Scientist: The target is an archaeal MORN motif-containing protein, with this sequence: MAEDTTLARYMGKLQQINMPNGDTYAGEIEYDNFNGQGIYTFASGAKYEGQFRDGMFNGNGVYTCSSGDRYVGQFVNNMFEGVGIYIKVTGEKYEGQFRENMYHGKGTITYPNGEKDEADFKFGKAQGIGYHTFPDGDRVEVEFIDGKFKY

The starting design is a 78-residue minibinder: DELEEEYLQQVAQLNILKQGALNSAAFEYRTDLKFHSSNEEEREELEEIYQEEVEEIEEEFGEFLKELYEDYLESREQ

Here is the predicted structure of the unmutated complex.
Amino acid sequence: MAEDTTLARYMGKLQQINMPNGDTYAGEIEYDNFNGQGIYTFASGAKYEGQFRDGMFNGNGVYTCSSGDRYVGQFVNNMFEGVGIYIKVTGEKYEGQFRENMYHGKGTITYPNGEKDEADFKFGKAQGIGYHTFPDGDRVEVEFIDGKFKY
Amino acid sequence: DELEEEYLQQVAQLNILKQGALNSAAFEYRTDLKFHSSNEEEREELEEIYQEEVEEIEEEFGEFLKELYEDYLESREQ
Repeated sequence: MAEDTTLARYMGKLQQINMPNGDTYAGEIEYDNFNGQGIYTFASGAKYEGQFRDGMFNGNGVYTCSSGDRYVGQFVNNMFEGVGIYIKVTGEKYEGQFRENMYHGKGTITYPNGEKDEADFKFGKAQGIGYHTFPDGDRVEVEFIDGKFKY
Repeated sequence: DELEEEYLQQVAQLNILKQGALNSAAFEYRTDLKFHSSNEEEREELEEIYQEEVEEIEEEFGEFLKELYEDYLESREQ
């Protein structure tokens, strides 16, 4: 009974693991750990699908929060890192560079109403000279300070 | 002996999986902090949820380790 919920099931080259806390893993195993392609399903309903290295999300992948937000892009040791896209359930979307789970580097936020912020990002916030596109399509050069600008 | 070696291997594998679950819970917590909290109250709520998840992982894996040990002892008696 407990064996069926927690022990690894070997199905040819792929393995299915049901963990005691309700998490599951389906994918490649090497050195007794998640390595290669796999799907990690959290008991909360969150999910990661992509590359693993030494038991961690590493490489290209897709993470879906239990809230429904999604990240598509690069991961390094269980962090959003490098190029990616973060899509909120509200429809707000960031495309660009990430560092330590934060918007960092060149990027663009697209808002549900069609507005856009194009800028360098630091610690999750637009900073410095960039562009804002208004709902009517007008694109203007602006200076961002902590994600905000004056026109 | 084969029974003991098989048991020790299962224990080792289960501990690796436990660490994986702990790492994954920490990732979910860090992600929620960055994208789903905007004030100290929300951050405190997320930390409480995370600590409860960690406690659940420790409890569920601990119970399974206990069952694994009991099954091993039962097998040796036969």

How does it sit?

Colleague: Its first helix lies across the target's aromatic-rich strands, with binder F27 against target F57, Y63, F75 and F80, and binder F35 against F80, Y86 and Y103. Its second helix meets the target loop at P20 and N21. All these structures and effects are computed, not measured. Each candidate is compared with the best design so far, the template.

Scientist: Binder E60, in the second helix, rests on target P20 and N21. Tell me what E60F does to predicted affinity.

Colleague: It lowers it sharply, leaving no reliable pose. A rigid ring may be too bulky beside that loop.

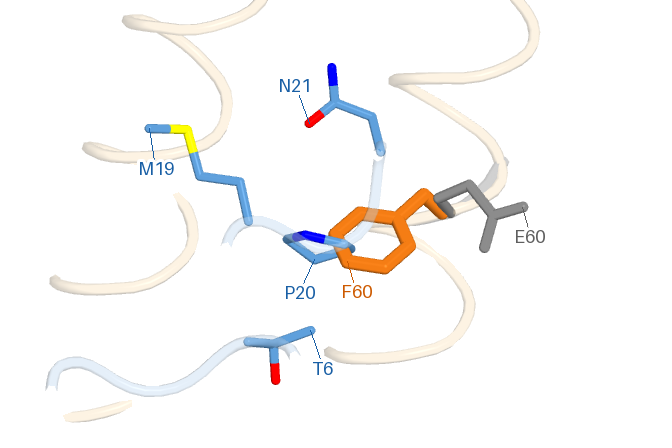
E60F overlaid on the template's pose near target P20 and N21, with the old side chain gray, the new one orange and target residues blue. Only one of the repeated predictions is pictured each time, with dashes for its possible hydrogen bonds; some don't hold up in repeat predictions, and the text doesn't count them.

Scientist: Next door, binder F61 touches target M19, P20 and N21. Is the F61Y variant predicted to bind more strongly?

Colleague: No, much more weakly, with no dependable placement. Tyrosine adds only a hydroxyl, which may be crowded or lack a partner against methionine and proline.

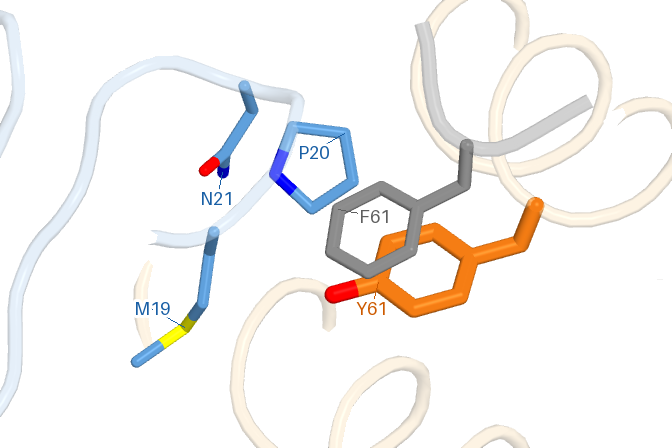
F61Y beside target M19, P20 and N21.

Scientist: In the first helix, binder E28 lies against target F42 and hydrogen-bonds to S44. In the following loop, binder H36 bonds to target D69. Does E28W with H36N improve modelled binding?

Colleague: No, it declines steeply, and the pose becomes uncertain. Both polar contacts may be disrupted, but I can't divide the blame.

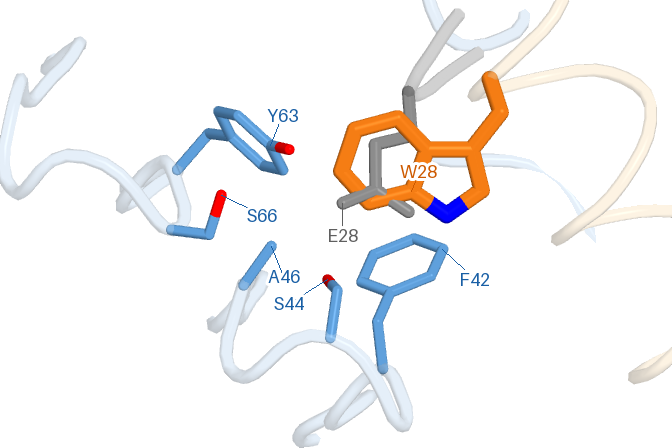
E28W with target F42, S44 and Y63.

Scientist: Binder K34 leans on target M102, and F35 on target F80, Y86, N101 and Y103. Is predicted binding preserved, improved or reduced following K34L with F35I?

Colleague: Greatly reduced, with no convincing complex. Isoleucine lacks a ring's broad face for those aromatics, though either substitution could be responsible.

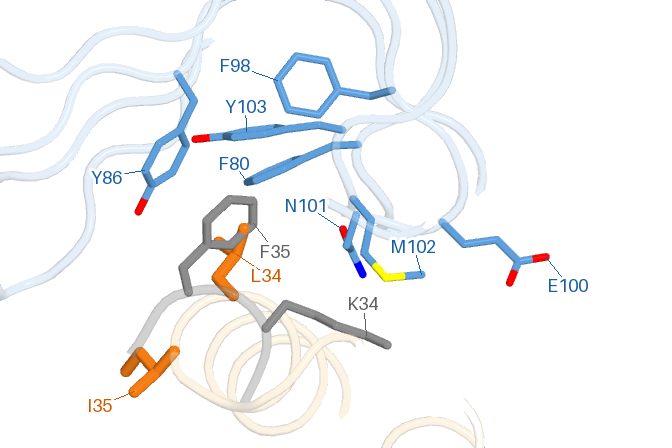
K34L and F35I near target F80, Y86, M102 and Y103.

Scientist: Back to binder E28, on target F42 and S44. Would E28D be expected to bind better or worse than the template?

Colleague: Far worse, and its placement is unreliable. The charge is the same, so reach probably matters: aspartate may be too short to cover F42 and still bond to S44.

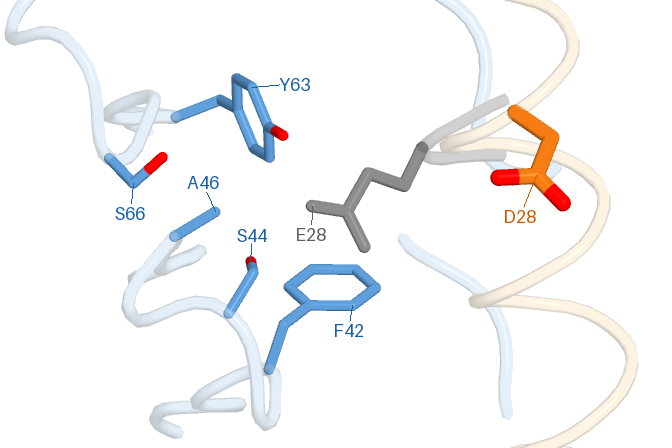
E28D with target F42 and S44.

Scientist: Is K34L alone, replacing the lysine on target M102, a stronger binder in the predictions?

Colleague: No, much weaker, with no trustworthy pose. Lysine's long stem and charged tip may suit this spot near target E100, though that is inference. Since K34L suffices for a large loss, the earlier pair says little about F35I.

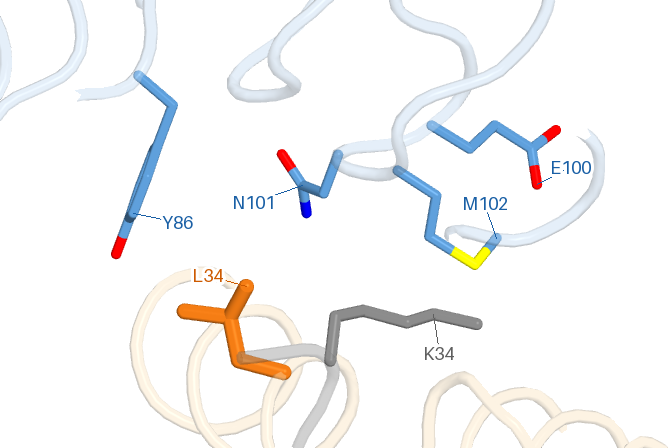
K34L beside target E100 and M102.

Scientist: Take binder E60 again, against target P20 and N21. What does E60G do to computed affinity?

Colleague: It raises it, and this candidate becomes the template. Glycine only grazes P20, and binder F61 loses touch with N21, while binder E53 gains a hydrogen bond to it. Removing bulk may let the loop settle against the helix, which also fits the phenylalanine result.

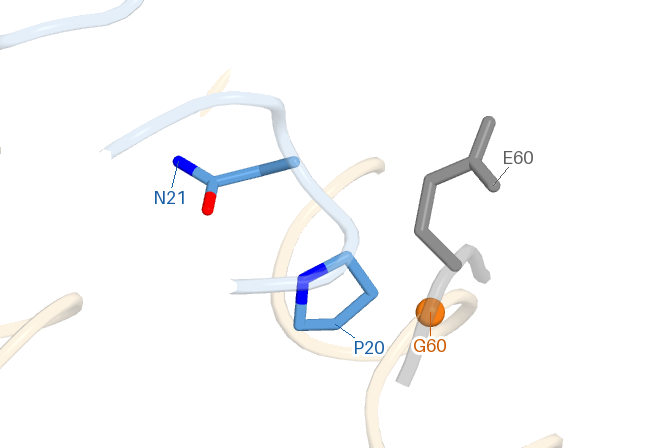
E60G beside target P20 and N21.

Scientist: Binder A21 brushes target M19, D23 and Y40. Binder H36 now bonds to target S67 and rests on D69. Is A21F with H36F predicted to bind more strongly?

Colleague: No, far more weakly. The pose shifts: binder F21 meets target N21, and F36 only skims D69 and Y86, without the hydrogen bond. Binder I16 takes over target I17 and F34 from binder L17. Added bulk may displace the helix, but neither substitution is isolated.

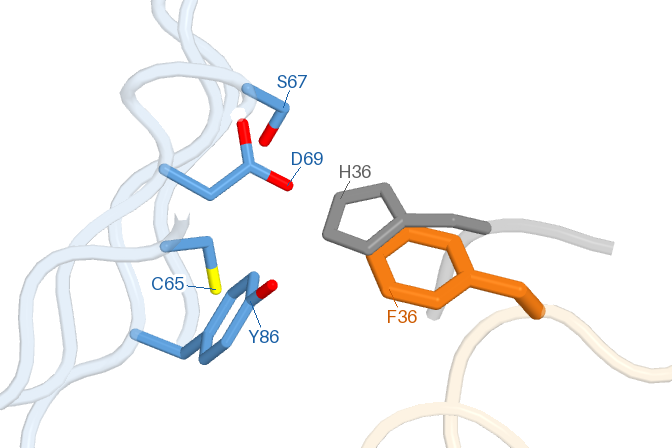
H36F with target S67, D69 and Y86.

Scientist: Binder T31 touches target F80, and F35 touches target F80, Y86 and Y103. Does T31Q with F35V improve modelled binding?

Colleague: No, it falls a long way, and no pose is convincing. A polar amide and a small valine could each be a poor match for this aromatic surface.

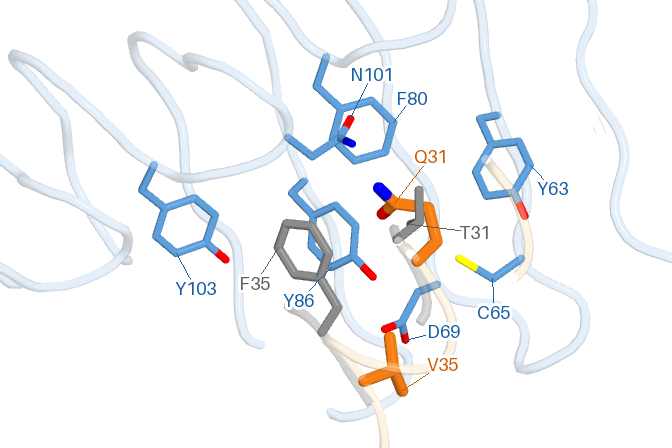
T31Q and F35V among target Y63, F80, Y86 and Y103.

Scientist: Binder F27 nestles among target F57, Y63, F75, N78 and F80, while H36 meets target S67 and D69. Is predicted binding preserved, improved or reduced after F27A with H36G?

Colleague: Heavily reduced. Alanine keeps only N78, glycine makes no lasting contact, and binder R30 loses its bond to the backbone of target N78. Emptying the aromatic pocket is a plausible cause, but losing the histidine may contribute.

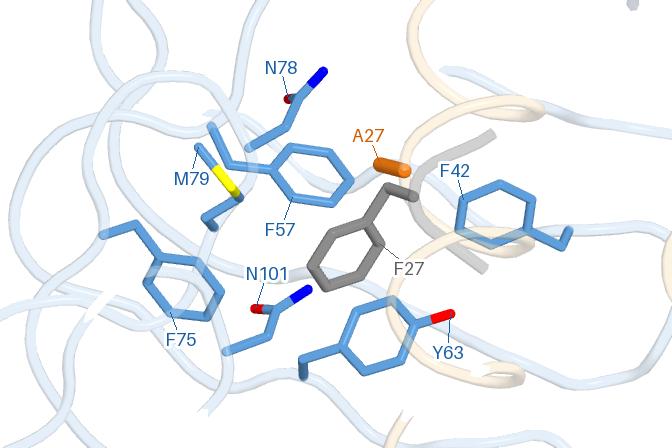
F27A among target F57, Y63, F75 and N78.

Scientist: Would T31I, at the binder threonine touching target F80, be expected to bind better or worse?

Colleague: Better, so it joins E60G in the template. Isoleucine keeps F80 and reaches target Y63 and N101. Binder H36 also gains packing against target C65 and S67, and binder E56 against target N21. Isoleucine keeps threonine's branching near the backbone while adding nonpolar surface, which probably suits these rings.

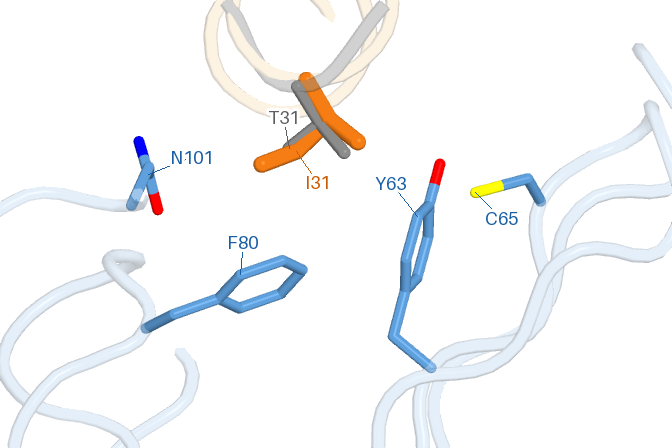
T31I with target Y63, F80 and N101.

Scientist: With binder I31 on target Y63, F80 and N101, is I31L a stronger binder in the predictions?

Colleague: No, weaker. Leucine touches the same residues, but binder F27 loses target F75. Its different branching may nudge the neighbouring ring, so shape seems to matter alongside hydrophobicity.

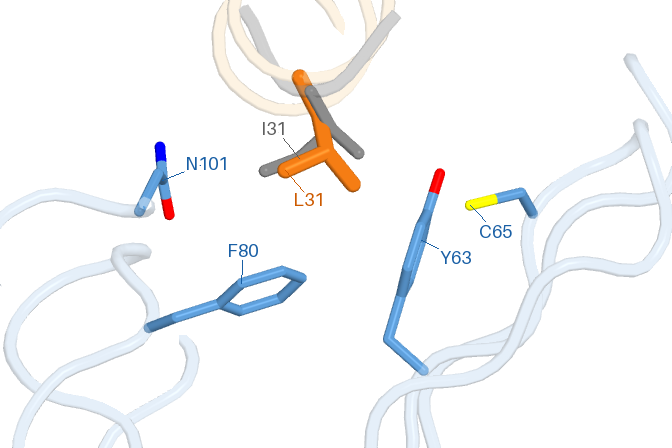
I31L with target Y63, F80 and N101.

Scientist: Binder G20 just brushes target Y40, and binder E56 touches target N21. Tell me what G20N with E56T does to predicted affinity.

Colleague: It raises it, and both enter the template. Binder N20 hydrogen-bonds to target N33 and lies against F34 and G55. Binder T56 keeps the N21 contact, while binder I16 loses target D32. The asparagine's new contacts are a tempting explanation, but the credit belongs to the pair.

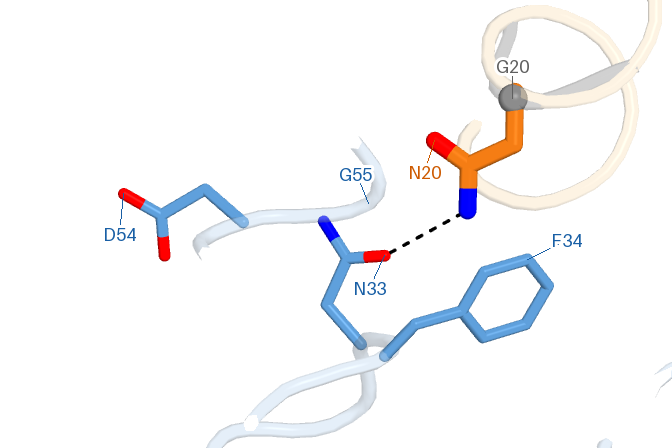
G20N with target N33, F34 and G55.

Scientist: Binder I16 rests on target N33. Is I16V predicted to bind more strongly?

Colleague: No, it appears comparable, and the template keeps isoleucine. Valine still touches N33, so the extra carbon probably adds little.

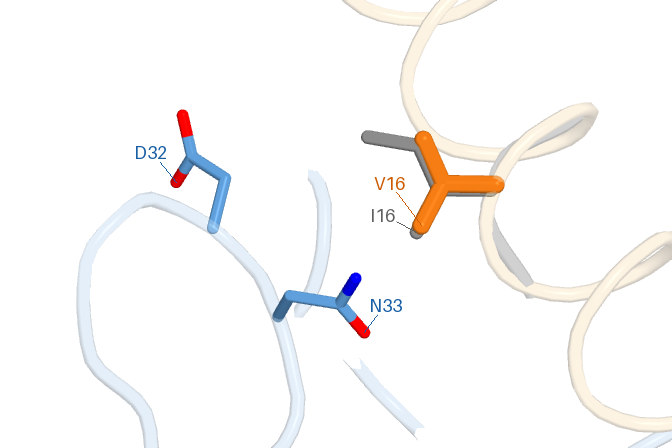
I16V beside target D32 and N33.

Scientist: Binder D71, in the second helix, grazes target R9. Does D71K improve modelled binding?

Colleague: No, it is on a par, so the aspartate stays. Lysine makes no persistent contact. Tolerating a charge reversal suggests this position is peripheral.

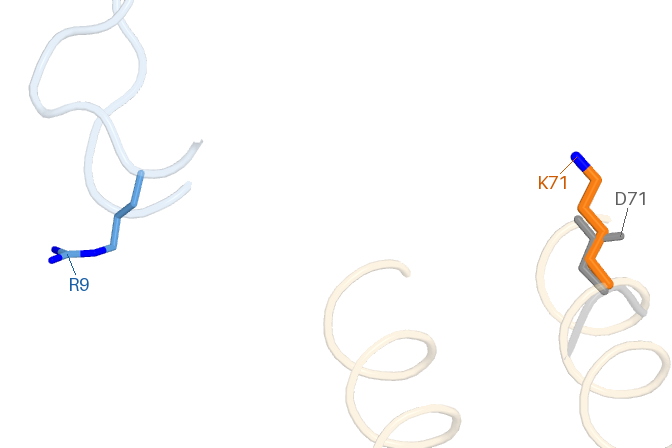
D71K near target R9.

Scientist: Binder E53 bonds to target N21 and sits near the like-charged D23. Is predicted binding preserved, improved or reduced following E53Q?

Colleague: Preserved, so the template is unchanged. Glutamine keeps the hydrogen bond and removes the charge, suggesting that any repulsion from D23 costs little.

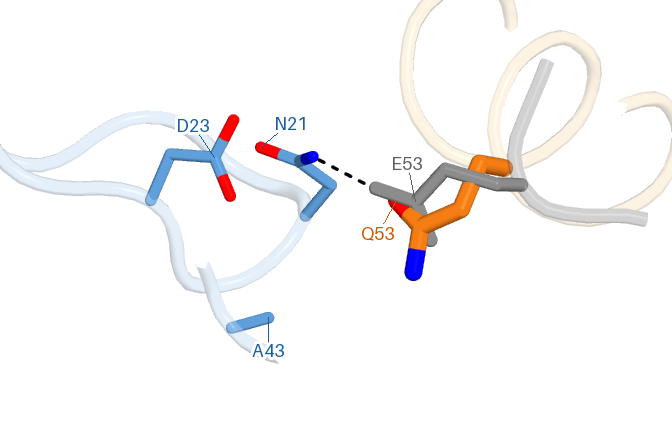
E53Q with target N21 and D23.

Scientist: Which design comes out best overall?

Colleague: The one carrying G20N, T31I, E56T and E60G. It has a confidently modelled interface and is predicted to bind far better than the start: DELEEEYLQQVAQLNILKQNALNSAAFEYRIDLKFHSSNEEEREELEEIYQEEVETIEEGFGEFLKELYEDYLESREQ

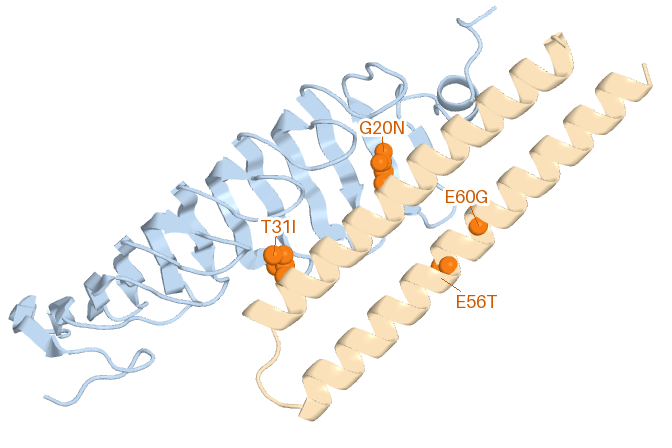
The final complex, with the target pale blue, the binder pale orange and side chains that differ from the start as orange spheres.

Scientist: So what does this target want from a binder?

Colleague: The predictions favor a nonpolar helix face over its aromatic strands: binder F27 and F35, with isoleucine rather than threonine or leucine at 31. Around that core they favor E28, long enough to reach target S44, K34 against target M102, and H36 by target S67 and D69. The evidence for F27, F35 and H36 comes only from paired substitutions.

At the target's P20 and N21 loop, they favor glycine at binder 60, phenylalanine at 61 and a hydrogen-bonding side chain at 53. Binder N20, bonding to target N33, is favored together with T56, while 16 and 71 tolerate the changes tried. They argue against bulk at 60, a hydroxyl at 61, a shorter acid at 28, leucine at 34, and probably shrinking the core rings.